# Mutating an antibody Fv against a bacterial PqqD family protein

The starting design is an antibody Fv whose heavy-chain CDR-H3 runs alongside a strand of its target, a bacterial PqqD family protein, pairing backbone to backbone. All structures and binding effects here are computed, so experiments might show something different.

Target: MTPHDTLELSDDGFLFDHRRGASYVLNPTGVLLLKWMNQGLSQADVIHRMVETWAIDAQRASRDLAGFVQRLDNQRLLGGREN

Starting design: VH: QVQLVQSGAEVKKPGSSVKVSCKASGGSINNYIISWVRQAPGQGLEWMGWILPIYDKANYAQKFQGRVIITADESSNTAYMELNSLKSEDTAVYYCAKMPILSSIFIVKLRGLHLDIWGQGTMVTVSS VL: DIVLTQTPLSLPVSLGDQASISCRSSQSLVDSKGNNYLHWYLQKPGQSPKLLIYKASNRASGVPDRFSGSGSGTDFTLKISRVEAEDLGVYFCSQMFKSLRLTFGAGTKLELK

A model of the two together, with the target as the first chain:
């Protein structure tokens, strides 16, 4: 799933949802994950980038990404698109 | 109920530094943003910066960039504000105040954008 | 940064008067759902500031209903329907919208004539 197009991410990791008026702060890892998802990378491609960037194994990267995506979904920050 | 209790009044010489503490009770500081706001005698409120302790992330007012350091220590449940190169114009009451958050892995939701609980204030006097 | 301009800076009143305080923002504080991220604090003499009104019109816990907030976008008003002695002090508007950079108005001192 991809981040909603109404999201505005600043260089400092501040995220604003113009649709809902909600404010968020991401840590540096969260910023990179969101940027990669905004680039339209597949889940497999994002996991691969996580493994390379933070030297973690693929199972941990997969769990962390799934948790991040679930949090974005719970906050209605993902586009409601199938694919 | 969360309370913020600050360290006691300080008298400082110009050019020195001061470090004010802000201890939270009734909840973990990892559940808040802690803002620092000062008030010179007879003047208004001036934001200095805030910290998001769970990510160790600070954000500073432009006026104080380079002179202020805001930190937090989870083990003591305390936030700190250190102001360096003190001048007489820095004579003020220094407040900490909190904003609640909803934290998770990699992302924090801000729950209001207002400061609901304030510390009692710490008078810092800078005199020659 | 977003500048907040309060008027008046001093508001002399008699007890029982209505009082009205204005806060103007240099940028809009409204979101797409109509929420306005402008807050009001009261600092009584010798005390820390305390939250009075949040998001333009919502009274904080324990705040009497003689206090009301209104406004949208850039223009906001705090009203006190009948001033009591405990209402005297300095009123500040505040915002932290989008950029998470906190700013305050200069304050309005509500004082007896």
């Amino acid at each position: 799933m991809t981040p909603h197009d109404t999201l505005e991410l600043s260089d400092d990791g501040f995220l604003f949802d113009h649709r809902r008026g909600a404010s968020y702060v991401l840590n540096p890892t969260g910023v990179l994950l969101l940027k990669w998802m905004n680039q339209g990378l597949s889940q497999a491609d994002v996991i691969h980038r996580m493994v390379e960037t933070w030297a973690i194994d693929a199972q941990r990267a997969s769990r962390d990404l799934a948790g991040f995506v679930q949090r974005l979904d719970n906050q209605r920050l993902l586009g409601g698109r199938e694919n | 109920q969360v309370q913020l209790v600050q360290s006691g009044a300080e008298v400082k010489k110009p050019g020195s530094s001061v470090k004010v503490s802000c201890k939270a009770s009734g909840g973990s500081i990892n559940n808040y943003i802690i803002s620092w706001v000062r008030q010179a005698p007879g003047q208004g409120l001036e934001w200095m910066g805030w910290i998001l302790p769970i990510y160790d992330k600070a954000n500073y007012a432009q006026k104080f960039q380079g002179r202020v350091i805001i930190t937090a220590d989870e083990s003591s449940n305390t936030a700190y504000m250190e102001l360096n190169s003190l001048k007489s114009e820095d004579t003020a009451v220094y407040y900490c105040a909190k904003m609640p958050i909803l934290s998770s892995i990699f992302i924090v939701k801000l729950r209001g954008l207002h400061l609901d609980i304030w510390g009692q204030g710490t008078m810092v006097t800078v005199s020659s | 940064d977003i500048v907040l301009t309060q008027t008046p800076l001093s508001l002399p009143v008699s007890l029982g008067d209505q009082a009205s305080i204005s806060c103007r923002s240099s940028q809009s504080l409204v979101d797409s759902k109509g929420n306005n991220y402008l807050h009001w604090y009261l600092q009584k003499p010798g005390q820390s500031p305390k939250l009075l009104i949040y998001k333009a019109s919502n009274r904080a816990s324990g705040v009497p209903d003689r206090f009301s907030g209104s406004g949208s976008g850039t223009d906001f008003t705090l009203k006190i329907s009948r001033v009591e002695a405990e209402d005297l002090g300095v009123y500040f508007c505040s915002q932290m919208f989008k950029s998470l950079r906190l700013t305050f108005g200069a304050g309005t001192k509500l004082e007896l004539k």

Numbering is sequential along each chain. Heavy-chain F106, V108 and L110 form backbone hydrogen bonds with target N27, V25 and S23. CDR-H2 and CDR-L3 meet around target F14, while CDR-L1 lies against the target's basic H18–R20 loop.

## Trial 1: heavy-chain K57Y, light-chain L100F

Heavy-chain K57 hydrogen-bonds to the target's D12 backbone and touches F14 and V25; light-chain L100 also touches target F14. The pair is predicted to be severely damaging. No reliable pose emerges, so the contacts cannot say which mutation is responsible.

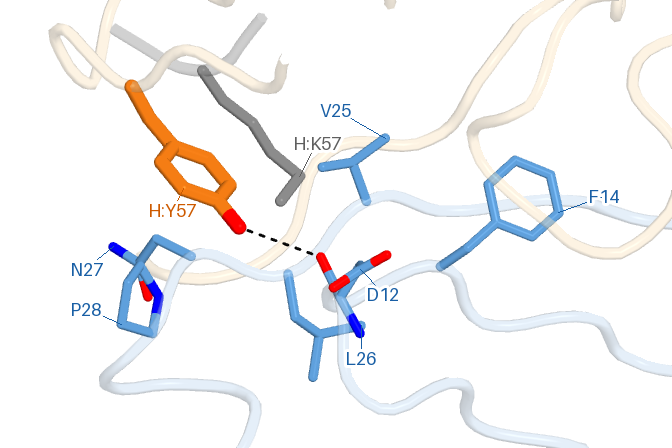
Heavy-chain K57Y, with the old side chain gray, the new one orange, and target residues including D12, F14 and V25 blue. In every panel, a dashed line is a polar contact in that particular model; a bond that most other predictions lack is treated as absent in the text.

## Trial 2: heavy-chain L110A, light-chain L100V

Both leucines shrink: heavy-chain L110 rests on target S23 and V25, and light-chain L100 on target F14. Predicted affinity decreases sharply. The complex has no dependable pose, perhaps because shorter side chains leave gaps over the strands.

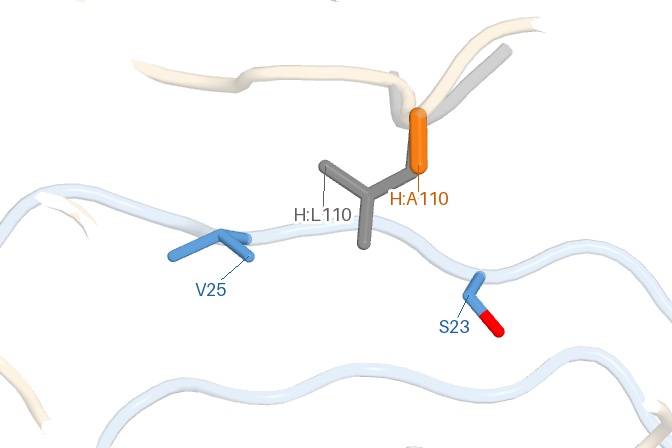
Heavy-chain L110A beside target S23 and V25.

## Trial 3: heavy-chain N59Y and V108F

Aromatic rings replace heavy-chain N59, which touches target F14, and heavy-chain V108, the backbone partner of target V25. The calculation strongly disfavors them. Crowding is plausible, but there is no trustworthy pose to check.

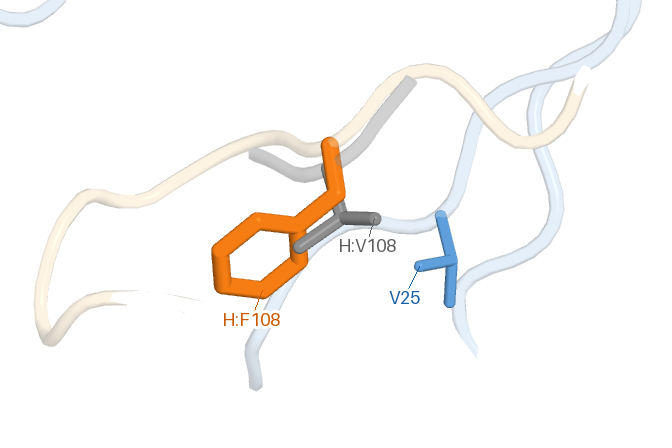
Heavy-chain V108F beside target V25.

## Trial 4: heavy-chain K109L, light-chain S32E

Heavy-chain K109 lies on target Y24 and hydrogen-bonds to Q75; light-chain S32 bonds to the target backbone at H18 and R19. The variant comes out far behind in the prediction. The glutamate gains a salt bridge to target R20, but the leucine only grazes Q75, and the pose shifts, breaking heavy-chain K57's hydrogen bond. One salt bridge apparently cannot repay those losses.

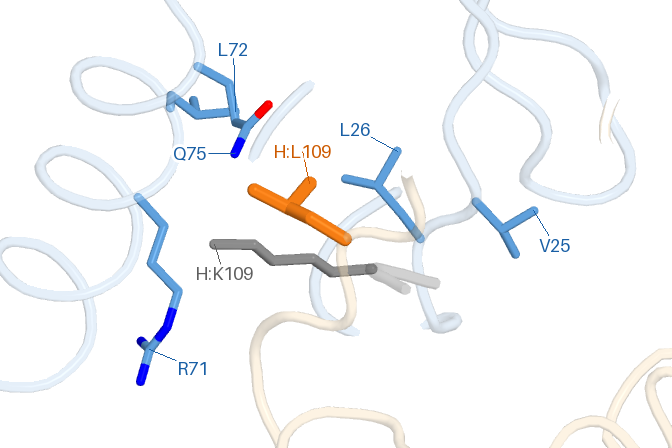
Heavy-chain K109L near target R71, L72 and Q75, with the old binder overlaid on the new pose.

## Trial 5: heavy-chain Y55V and F106Y

Heavy-chain Y55 covers target V25, L26 and N27, while heavy-chain F106 sits among target T29, G30, L33, D64 and F68. This is a much poorer predicted binder. Its placement is uncertain; losing one ring or pushing a hydroxyl against the helices could each be costly.

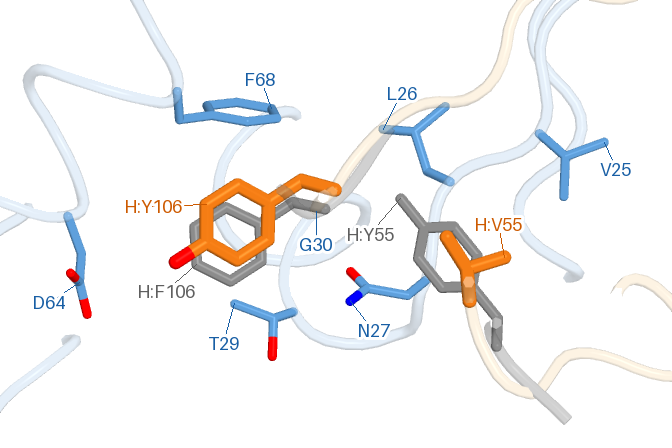
Heavy-chain F106Y and Y55V with target V25, N27, D64 and F68.

## Trial 6: heavy-chain V108I, light-chain K98Y

Heavy-chain V108 pairs with the target's V25 backbone, and light-chain K98 leans on target F16. Predicted affinity decreases greatly. The isoleucine keeps the pairing and adds packing, but the tyrosine finds no lasting contact. The pose shifts and heavy-chain K57 again loses target D12, suggesting that the wider disruption outweighs the local gain.

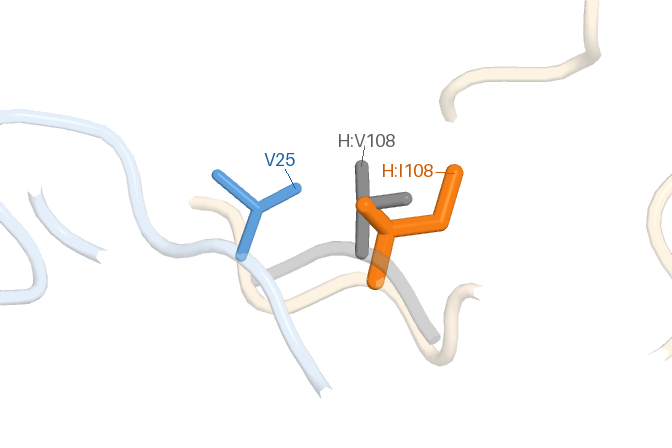
Heavy-chain V108I beside target V25.

## Trial 7: heavy-chain L102R and K109E

Heavy-chain L102 has no consistent target contact, whereas heavy-chain K109 engages target Y24 and Q75. The mutations are predicted to be tolerated, with no gain, and are not kept. The arginine finds no partner, and the glutamate loses the Q75 bond but still rests on Y24. Positive charge therefore seems dispensable at heavy-chain 109.

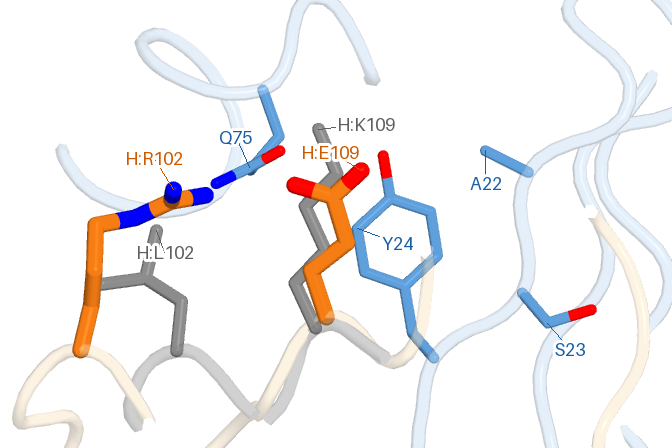
Heavy-chain K109E and L102R with target Y24 and Q75.

## Trial 8: heavy-chain L110Q, light-chain K33R

Heavy-chain L110 covers target S23 and V25; light-chain K33 sits against the like-charged target R20. The pair is heavily disfavored by the calculation. No convincing pose forms, possibly because glutamine puts a polar group into a hydrophobic contact while arginine leaves the repulsion unresolved.

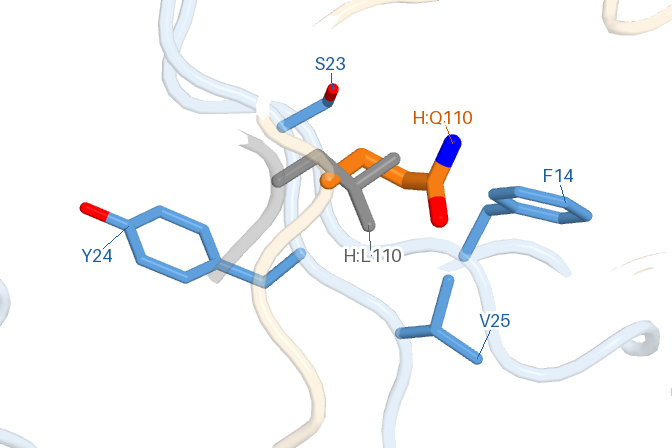
Heavy-chain L110Q near target F14, S23 and V25.

## Trial 9: heavy-chain I105P, light-chain L100F

Heavy-chain I105 only brushes target D64, and light-chain L100 touches target F14. This variant comes out ahead in the prediction and becomes the best design so far. The phenylalanine reaches target F14, S23 and Y24, while the proline skims F68 and may stiffen CDR-H3. Either could supply the gain, but L100F also appears in trial 1, making heavy-chain K57Y the likelier problem there.

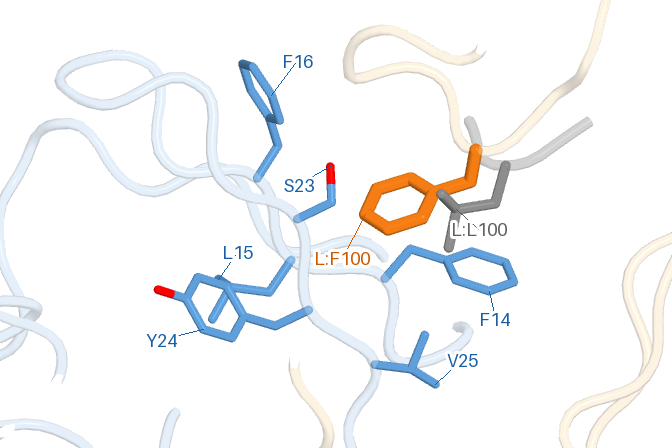
Light-chain L100F among target F14, S23 and Y24.

## Trial 10: heavy-chain Y55F and L102D

Heavy-chain Y55 lies across target V25, L26 and N27, while heavy-chain L102 remains unengaged. Predicted affinity increases, and both mutations carry forward. The phenylalanine keeps the same packing, so the hydroxyl looks unnecessary. The aspartate hydrogen-bonds through its own backbone to target R71, and its negative charge may also suit that arginine.

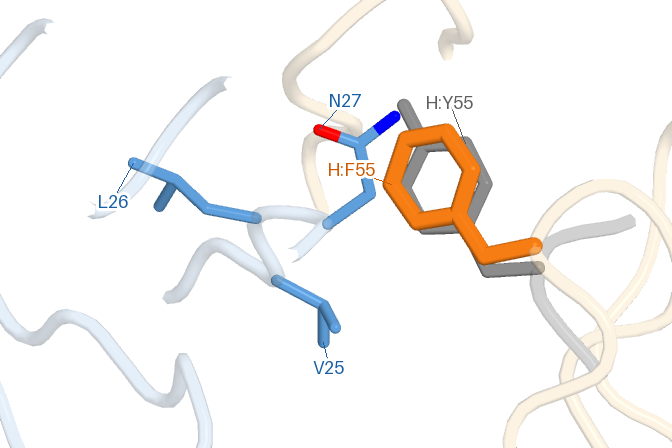
Heavy-chain Y55F beside target V25, L26 and N27.

## Trial 11: heavy-chain L52A, light-chain S32T

Heavy-chain L52 touches target V25, and light-chain S32 bonds to the target's R19 backbone. The result is a far poorer predicted binder than the best design so far. The alanine loses contact, the threonine bonds to target H18 instead, and CDR-H3 gives up contacts with target L33, F68 and R71. These small changes seem to unsettle distant packing.

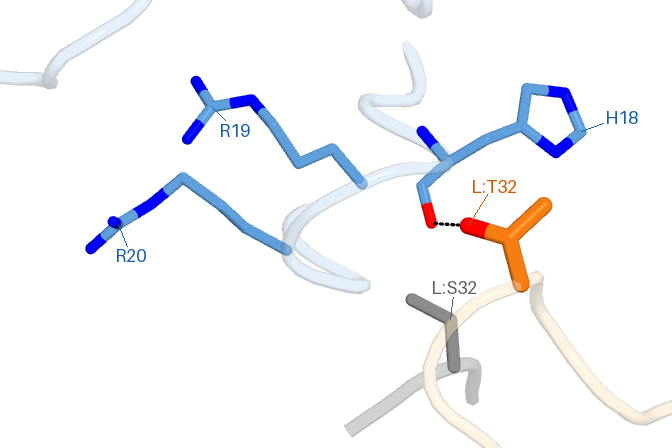
Light-chain S32T beside target H18, R19 and R20.

## Trial 12: heavy-chain I33S and K109Y

Heavy-chain I33 makes no stable target contact; heavy-chain K109 still meets target Y24 and Q75. The combination is predicted to be advantageous and is kept. The tyrosine packs against both residues, and heavy-chain I107 gains target R71. A broad ring plausibly covers this patch better than lysine, though the serine, still out of contact, could help indirectly.

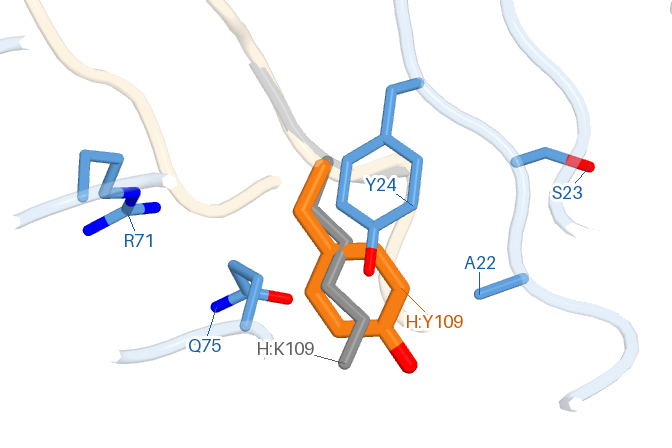
Heavy-chain K109Y near target Y24, R71 and Q75.

## Trial 13: heavy-chain F55G and Y109Q

Two rings are removed: heavy-chain F55 from target V25–N27, and heavy-chain Y109 from target Y24 and Q75. The variant falls far behind in the prediction. The glycine holds no contact and the glutamine retains only Y24, so lost aromatic packing is the likely cost.

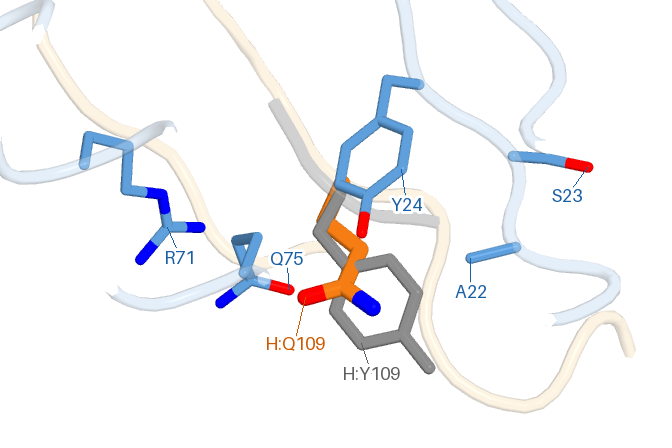
Heavy-chain Y109Q near target Y24, R71 and Q75.

## Trial 14: heavy-chain D102G, light-chain K98Q

The backbone of heavy-chain D102 bonds to target R71, and light-chain K98 rests on target F16. These mutations are predicted to be very damaging. The glutamine still touches F16, but the R71 bond disappears. Glycine may loosen the loop as well as remove a helpful charge, although its effect is not isolated.

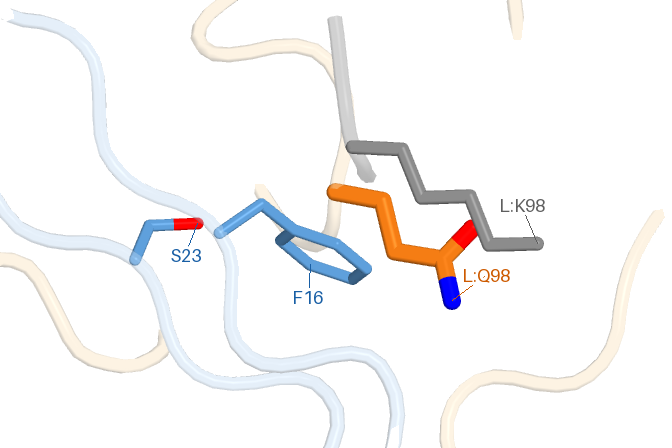
Light-chain K98Q with target F16 and S23.

## Trial 15: heavy-chain D102R, light-chain F100L

Heavy-chain D102, partner of target R71, reverses charge, and light-chain F100, now on target F14 and S23, returns to leucine. Predicted affinity decreases. The leucine keeps both contacts, but the arginine sits close to R71, and heavy-chain Y109 and L110 lose some packing. Giving up an attractive charge, a larger hydrophobic surface or both could explain it.

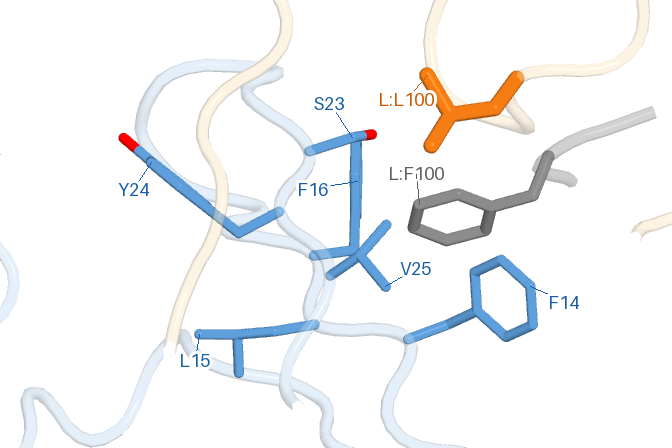
Light-chain F100L among target F14, S23 and Y24.

## Trial 16: heavy-chain V108Y, light-chain F100Y

Tyrosines replace heavy-chain V108, paired with target V25, and light-chain F100, against target F14 and S23. The calculation disfavors this by a wide margin. No credible pose results, echoing trial 3 and hinting that heavy-chain 108 lacks room for a ring, though the light-chain hydroxyl may also hurt.

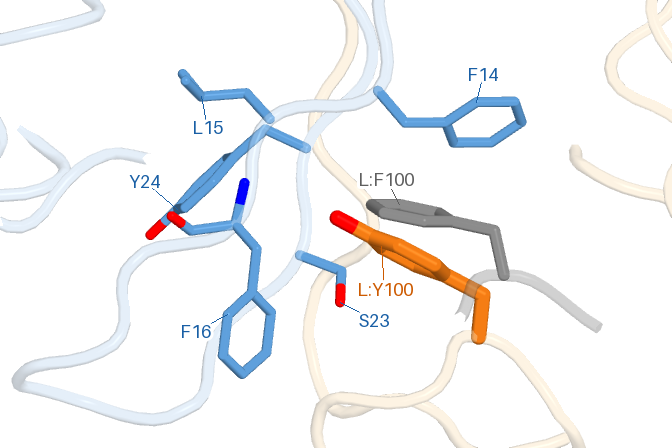
Light-chain F100Y near target F14, F16 and S23.

## Trial 17: heavy-chain F106R, light-chain D31A

Heavy-chain F106 contacts target T29, L33, D64 and F68; light-chain D31 touches target R20 and G21. Predicted affinity is about unchanged, so the best design so far stays. The arginine preserves the backbone bond to target N27 and loses L33, but adds a hydrogen bond to T29 and a salt bridge to D64. The alanine retains only R20. Polar gains may balance lost packing.

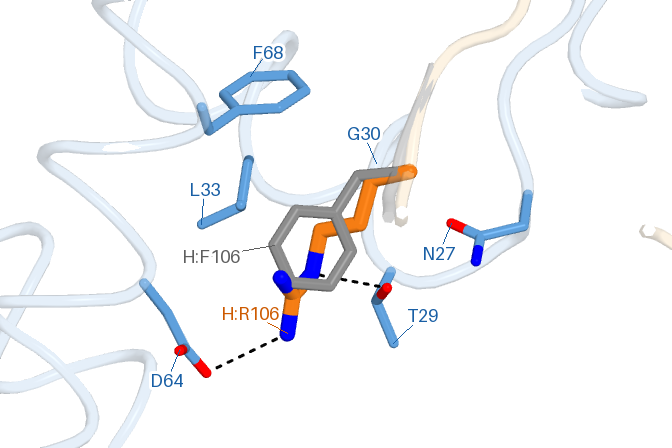
Heavy-chain F106R among target N27, T29, D64 and F68.

## The final design and what the target wants

The overall best comes from trial 12 and carries heavy-chain I33S, Y55F, L102D, I105P and K109Y plus light-chain L100F. It is a far better predicted binder than the start, with a confidently modelled interface.

Final design: VH: QVQLVQSGAEVKKPGSSVKVSCKASGGSINNYSISWVRQAPGQGLEWMGWILPIFDKANYAQKFQGRVIITADESSNTAYMELNSLKSEDTAVYYCAKMPIDSSPFIVYLRGLHLDIWGQGTMVTVSS VL: DIVLTQTPLSLPVSLGDQASISCRSSQSLVDSKGNNYLHWYLQKPGQSPKLLIYKASNRASGVPDRFSGSGSGTDFTLKISRVEAEDLGVYFCSQMFKSFRLTFGAGTKLELK

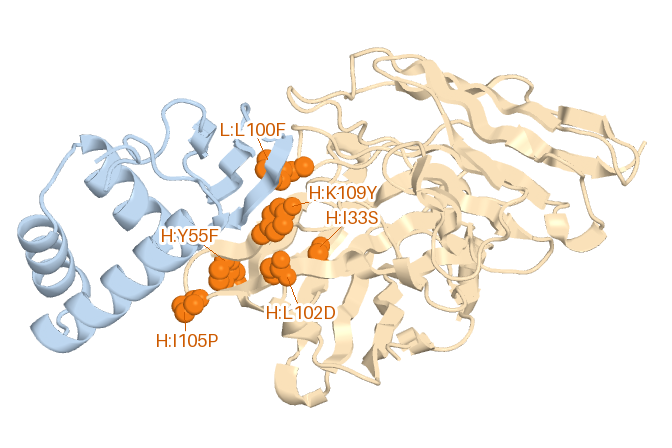
The whole final complex, target pale blue and binder pale orange, with side chains that differ from the start as orange spheres.

The predictions favor keeping the backbone pairing of heavy-chain 106, 108 and 110 with target N27, V25 and S23, and surrounding it with hydrophobic packing. That means rings at heavy-chain 55 over target V25–N27, heavy-chain 109 against target Y24 and Q75, and light-chain 100 beside target F14. They also favor aspartate at heavy-chain 102 near target R71 and proline at heavy-chain 105. Heavy-chain 106 accepts phenylalanine or arginine, probably because its site offers both hydrophobic and acidic partners.

Because mutations come in pairs, individual blame remains tentative. Still, the predictions favor retaining heavy-chain K57, the leucines at heavy-chain 52 and 110, and light-chain S32 and K98. They argue against enlarging heavy-chain V108, placing glycine at heavy-chain 55 or 102, or gaining one new contact at the cost of shifting the whole pose.